# Fitting a minibinder to an Hpt domain

A histidine, the kind of residue Hpt domains use to relay phosphoryl groups, sits among helices carrying both hydrophobic and acidic side chains. This is our site on the Hpt domain-containing protein from Paracoccaceae. Every structure and binding outcome here comes from computer prediction, not measurement.

Target: MDWTRIEELRDEVGDEALEEILEVFISEIDDFIDTLNARDSVASLAGDLHFLRGAALNIGFQALAEACQSGESMAKAGQGADVDLTAIVARYGECRAELATRHAIH

Starting binder, 85 residues: SEEEILEEVEEVMREILAIVREIFKIIREQEGPDEPRRRARKALFYALILYMDAKDGDEDPEEVLEALKEILDELEEILEELEEQ

Backbone model:
């Protein structure tokens, strides 16, 4: 976790909105990961991982963002079939669990 | 200048956050339908990603500013629809 980013987000949105915004990001990332896992093709994988990296960075999910960047680079190099989606999901799970130690998320 | 455009990006983002808070408040008080809440949540999600892309230098700030203004317009439309009910 990048907790400095969480504090920046708190300063930008206010204490009252922070928890709601974190829930928004978790809900959207959950949905996006489900779509990603259901794919039969790697054709859009680079763009998908770029998008997911942006979402991860917004809420300080540094480990997820790093995994997405690595996967994006592989997909751009024509190695999308070798991208380890299970590892990406695992990094998300770790970040999600760490966030839950300080914030209520579902 | 790029600095002035980034300042506008921050201002528009603050307006987006303010409108989203108001939309969520109205929906909560009226026990309203899920559809406007989902539209507002998705709009906010996309807006925050664009905002970070501009701050990180990953996207052209002028393009991000224009996209954020479109998101703000949609959110204002959602708010108007809710206030008419």
């Amino acid at each position: 976790m990048d907790w400095t980013r969480i504090e920046e987000l708190r300063d930008e949105v206010g204490d009252e909105a922070l928890e709601e915004i974190l829930e928004v990001f978790i809900s959207e990332i959950d949905d996006f990961i489900d779509t990603l896992n259901a794919r039969d093709s790697v054709a859009s994988l680079a763009g998908d991982l770029h998008f997911l990296r942006g979402a991860a960075l917004n809420i300080g999910f540094q480990a997820l963002a790093e995994a997405c960047q690595s996967g994006e680079s592989m997909a751009k190099a024509g190695q999308g079939a070798d991208v380890d989606l299970t590892a990406i999901v695992a990094r998300y799970g770790e970040c999600r669990a760490e966030l839950a130690t300080r914030h209520a998320i579902h | 200048s790029e600095e002035e455009i980034l300042e506008e990006v921050e201002e528009v983002m603050r307006e987006i956050l303010a409108i989203v808070r108001e939309i969520f408040k109205i929906i909560r008080e009226q026990e309203g339908p899920d559809e406007p809440r989902r539209r507002a949540r998705k709009a906010l999600f996309y807006a925050l990603i664009l905002y970070m892309d501009a701050k990180d230098g990953d996207e052209d700030p002028e393009e991000v500013l224009e996209a954020l203004k479109e998101i703000l317009d949609e959110l204002e439309e959602i708010l108007e629809e809710l206030e008419e009910q």

Each round mutates the baseline, the best binder so far.

## Target V13 and the F25 patch

What does L17→F do in binder helix 1?

Prediction: It stabilizes the complex and joins the baseline. Leucine touches target V13, while phenylalanine also reaches E12, suggesting that the broad ring covers more of this helix.

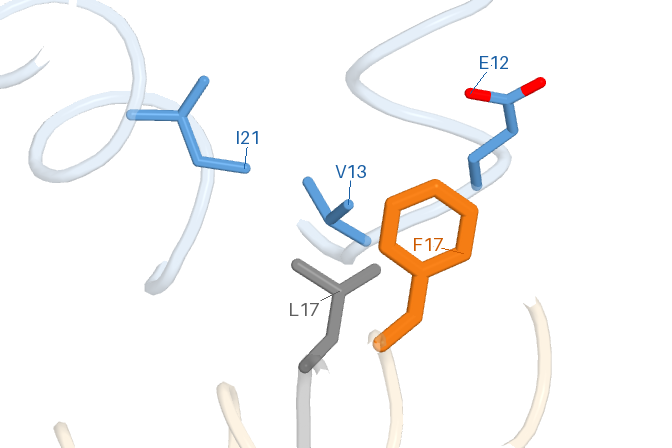
L17→F beside target E12, V13 and I21, with the old side chain gray, the new one orange and target residues blue. Throughout, dashed lines are the polar contacts of just the one model drawn; the text follows the consensus of the predictions, so the two can differ.

How do L44→G, F45→M, L48→E and M52→Y fare in helix 2?

Prediction: The binder binds far worse, so the baseline stays. The original residues cover target I21, F25, F51 and L57, among others, and the variant cannot be placed reliably. Removing a side chain and introducing charge at a hydrophobic patch are both plausible causes.

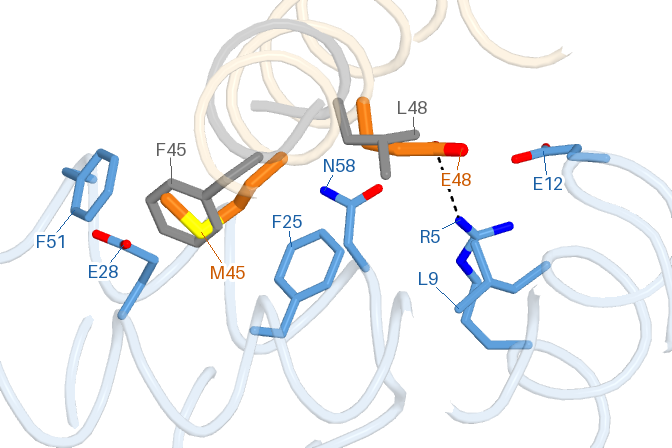
F45→M and L48→E near target F25, F51 and N58.

What about L48→M alone?

Prediction: Binding improves, and methionine is kept. It retains leucine's contact with target F25 and backbone hydrogen bond to N58, and adds packing against L9, I21 and N58. Its longer, flexible chain probably fits the patch more fully.

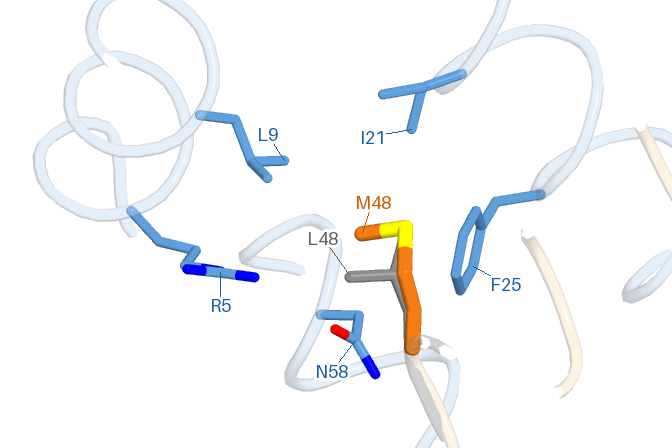
L48→M among target L9, I21, F25 and N58.

What follows from F24→N, F45→N, M48→V and D53→L?

Prediction: The complex is greatly destabilized, and the set is dropped. Beforehand, binder F24 rests on target E20, F45 and M48 share F25, and D53 hydrogen-bonds to H50. Afterward, no dependable arrangement emerges. Lost hydrophobic bulk may be responsible, though no mutation is isolated.

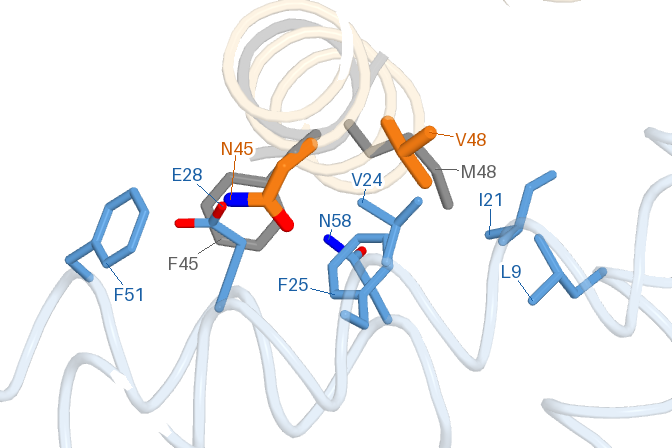
F45→N and M48→V near target I21, F25 and F51.

## Around target V13 and I21

How does the binder respond to R14→K, I19→L, R21→K and L44→I?

Prediction: It binds far better, and all four carry forward. Binder K21 still touches target V13, and I44 still touches I21. Position 14 loses its packing on target E12, while 19 remains out of contact. Elsewhere, binder R41 gains a salt bridge to target E23 and F24 reaches A17. A subtle repositioning may help, but no single mutation can claim the gain.

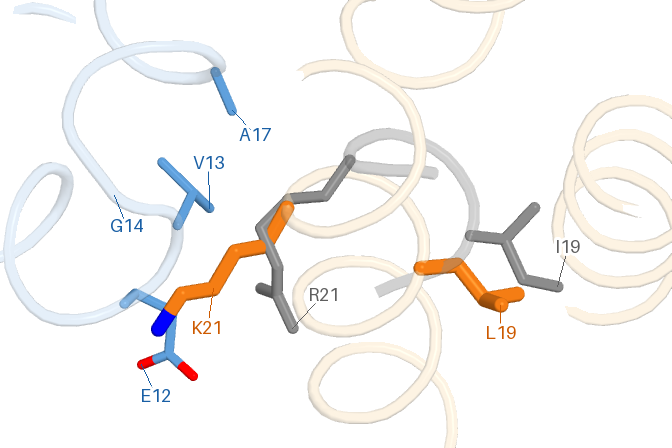
R21→K and I19→L, shown with target E12, V13 and A17.

What happens with F17→R, I44→Y and M48→Q?

Prediction: These strongly destabilize the complex and are discarded. Arginine forms a salt bridge with target E12 but leaves V13. Tyrosine spreads from I21 onto V13 and F25, while glutamine hydrogen-bonds to N58 but gives up L9 and I21. Binder R37 and R41 also lose their bridges to target E23. The new polar contacts apparently cannot repay these losses.

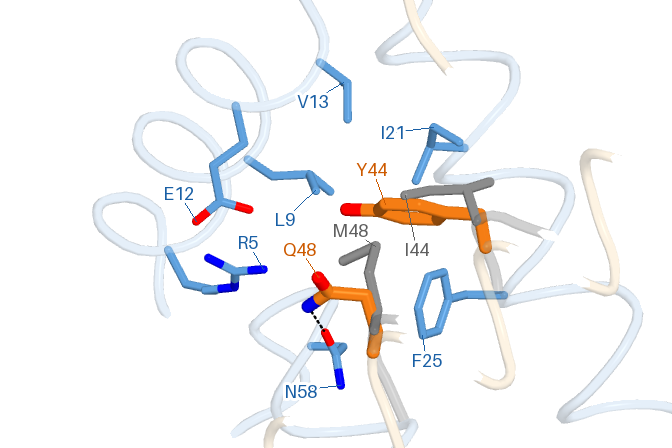
M48→Q and I44→Y near target L9, I21, F25 and N58.

Where do K21→A, R37→Q, D56→A and D58→E lead?

Prediction: Binding is worse, leaving the baseline unchanged. Alanine at 21 only grazes target V13 and A17. Glutamine trades salt bridges to E20 and E23 for a hydrogen bond to E20, and alanine at 56 loses the bridge to R53. The binder's loop residue 58 keeps its hold on target H50. Reduced charge pairing is a likely cost.

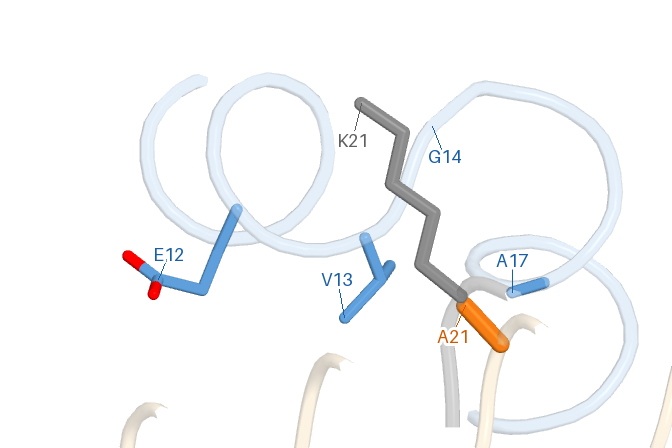
K21→A beside target V13 and A17.

And K21→L by itself?

Prediction: The design binds far worse, so lysine stays. Leucine keeps target V13 and adds A17, although binder F24 loses A17 and R37 loses packing on E20. Those shifts hardly explain so large a drop. Lysine's positive charge may suit this acidic neighborhood even without a salt bridge.

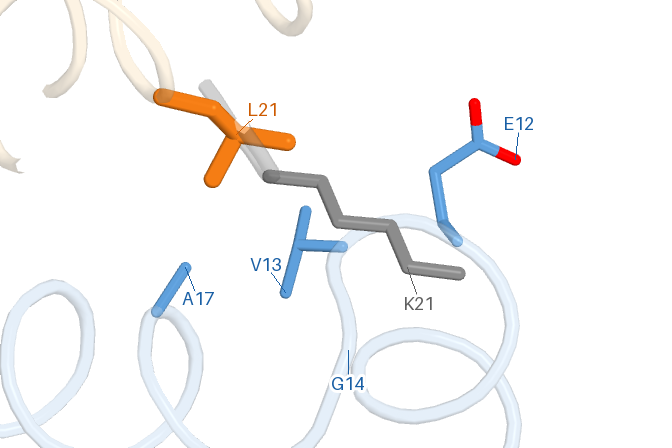
K21→L beside target V13 and A17.

## From target L57 to the acidic ridge

What does M52→H change in helix 2?

Prediction: Binding is about the same, and the mutation is set aside. Methionine lies against target L57 and N58, histidine against G54 and L57, seemingly an even exchange.

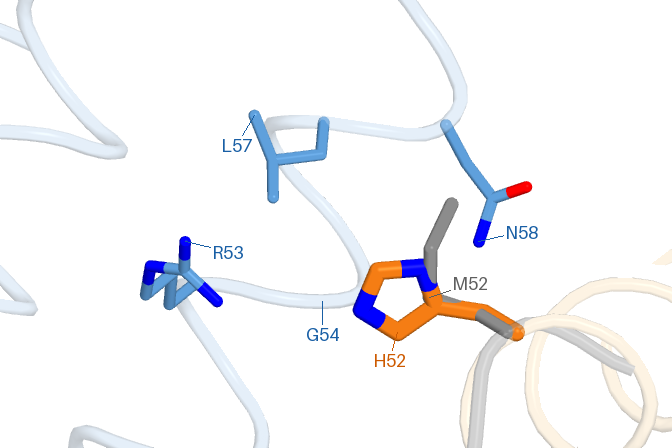
M52→H near target G54, L57 and N58.

How do F17→L, K25→M and D53→L play out?

Prediction: Together they destabilize the complex and are not kept. Leucine at 17 still touches target E12 and V13, methionine loses a faint contact with E16, and leucine at 53 settles against H50 and G54. Binder D58 swaps its hydrogen bond to target H50 for a bridge to R53. Giving up the ring at 17 may contribute, consistent with the first round.

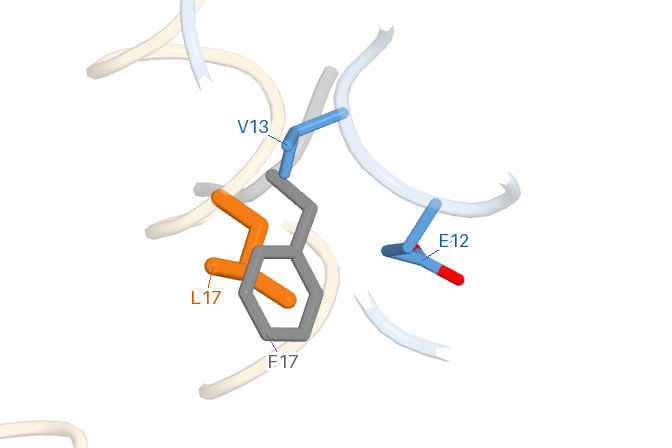
F17→L beside target E12 and V13.

What is the effect of R41→S in helix 2?

Prediction: The binder binds worse, so arginine remains. Serine still touches target V24 but loses the salt bridges to E20 and E23. This acidic ridge appears to reward a long, positive side chain.

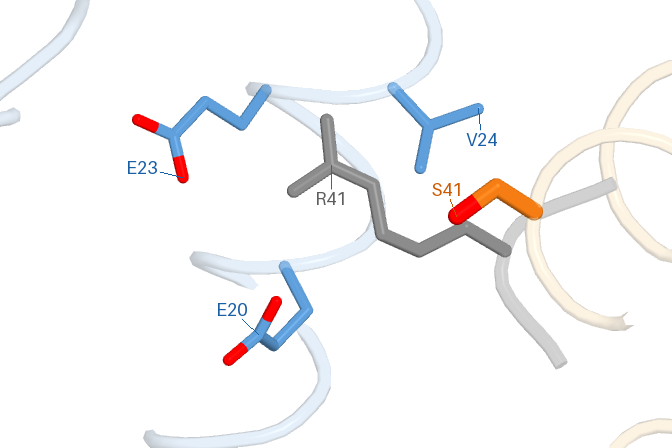
R41→S facing target E20, E23 and V24.

## Binder helices 1 and 3, and the target H50 edge

What comes of E7→A in helix 1?

Prediction: Stability is essentially unchanged, and the baseline stands. Neither side chain makes lasting contact with the target, which probably explains the indifference.

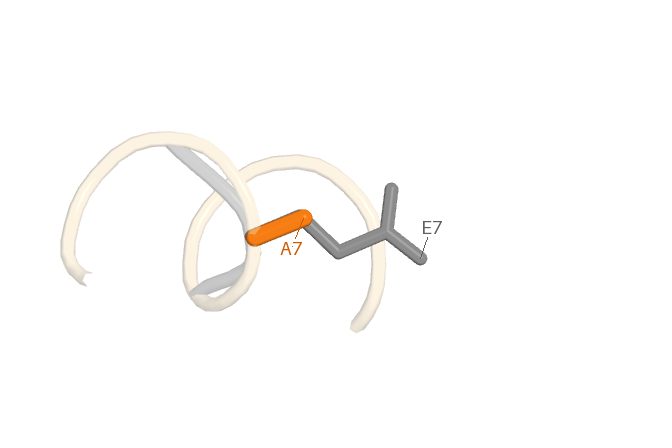
E7→A, with no target residue close enough to draw.

How about A67→I in helix 3?

Prediction: Binding again holds level, and alanine stays. The extra hydrophobic bulk finds no steady partner on the target.

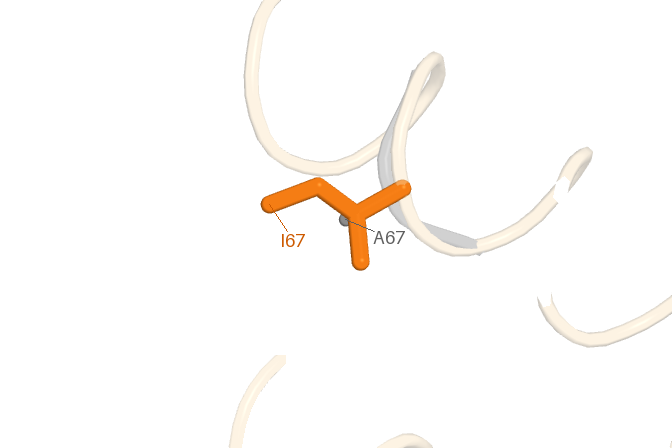
A67→I, with no target residue near enough to show.

What do Y46→K, M52→H and D53→E do together?

Prediction: They stabilize the complex and enter the baseline. Position 46 has no stable target contact before or after. Histidine moves from target L57 and N58 to G54, and glutamate loses a slight touch on H50. Farther away, binder R28 gains a salt bridge to target E19. M52→H was neutral alone, so the others or the combination may matter, but the local contacts do not explain the gain.

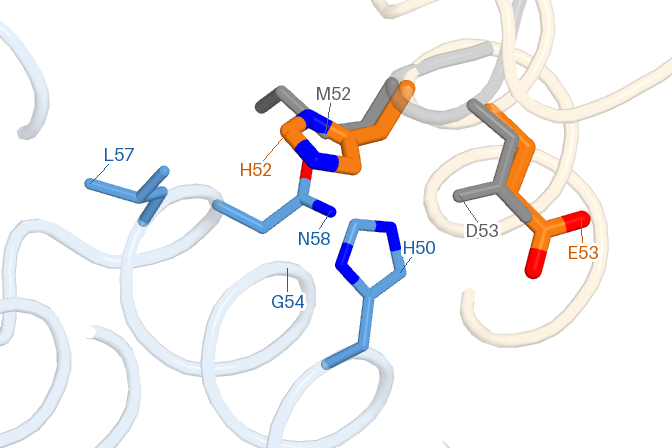
M52→H and D53→E near target H50, G54, L57 and N58.

## Along target E16 to E23

What results from K14→L, K21→F and R28→Y in helix 1?

Prediction: Binding is far worse, and the baseline holds. Position 14 loses a marginal contact with target E12, and phenylalanine shifts from V13 to A17. Tyrosine hydrogen-bonds to E20 in place of arginine's packing on E16 and bridge to E19. Each mutation removes positive charge, plausibly a poor match for this acidic surface.

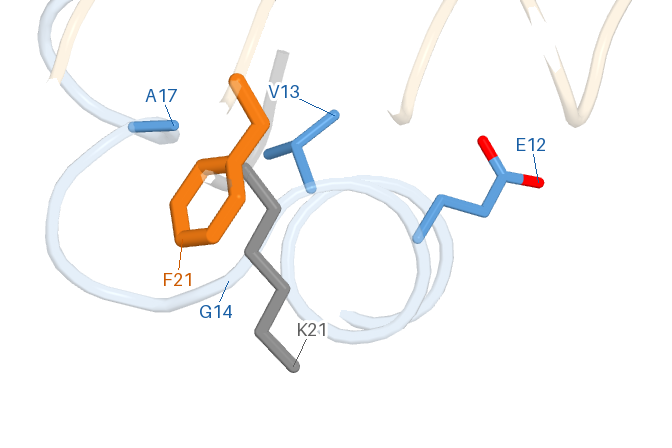
K21→F near target V13 and A17.

How does the complex take F24→A, R37→Y, R41→M and D56→N?

Prediction: It is sharply destabilized, and the set is rejected. Alanine keeps target A17 but loses E16 and E20. Tyrosine and methionine both touch E20, yet the arginines' bridges to E20 and E23 disappear. Position 56 barely reaches the target either way. The lost bridges echo R41→S, though losing the ring may also matter.

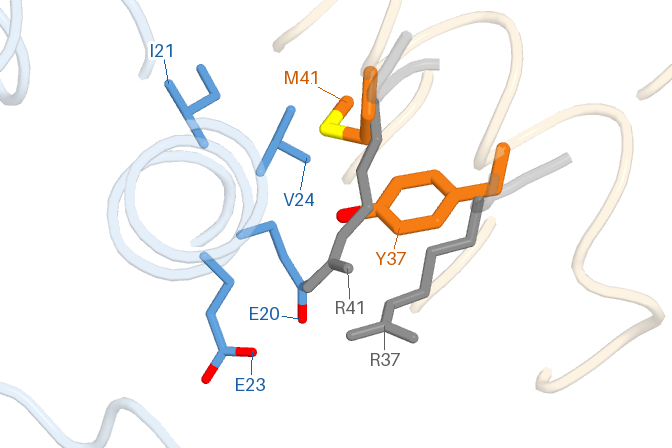
R41→M and R37→Y facing target E20, E23 and V24.

## What this target wants

The best design is the baseline left by Y46→K, M52→H and D53→E, and it also carries L17→F, L48→M, R14→K, I19→L, R21→K and L44→I. It is predicted to bind far better than the starting binder, with a confidently modelled interface.

Final binder: SEEEILEEVEEVMKEIFALVKEIFKIIREQEGPDEPRRRARKAIFKAMILYHEAKDGDEDPEEVLEALKEILDELEEILEELEEQ

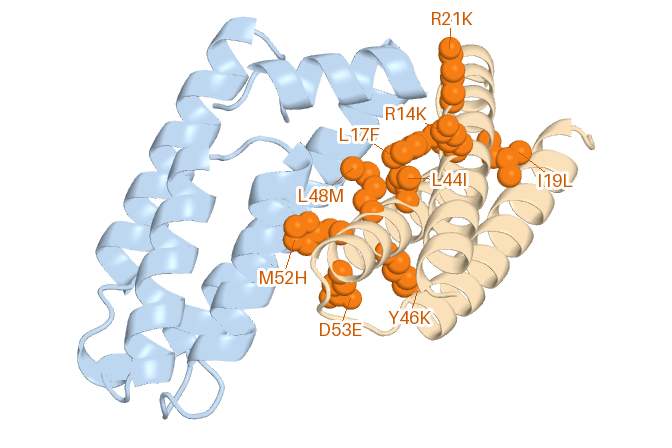
The final complex, with the target pale blue, the binder pale orange and side chains that differ from the start as orange spheres.

The predictions favor a hydrophobic center on binder helix 2: I44 against target I21, F45 against V24, F25 and F51, I49 against F51 and A55, and a flexible M48 spanning L9, I21, F25 and N58. On helix 1, they favor binder F17 over target E12 and V13, with F24 lying across E16, A17 and E20.

Around that center, they favor long, positive side chains: binder K21 near target V13, R28 paired with E19, and R37 and R41 paired with E20 and E23. Single mutations directly support binder F17, K21, R41 and M48, while the other preferences rest on grouped mutations or modelled contacts. At the edge, binder D58 hydrogen-bonds to target H50, and position 52 accepts methionine or histidine.

The models argue against small or polar replacements in the center, leucine at 21, and stripping positive charge from the face that meets the target's glutamates, even when new contacts appear in exchange.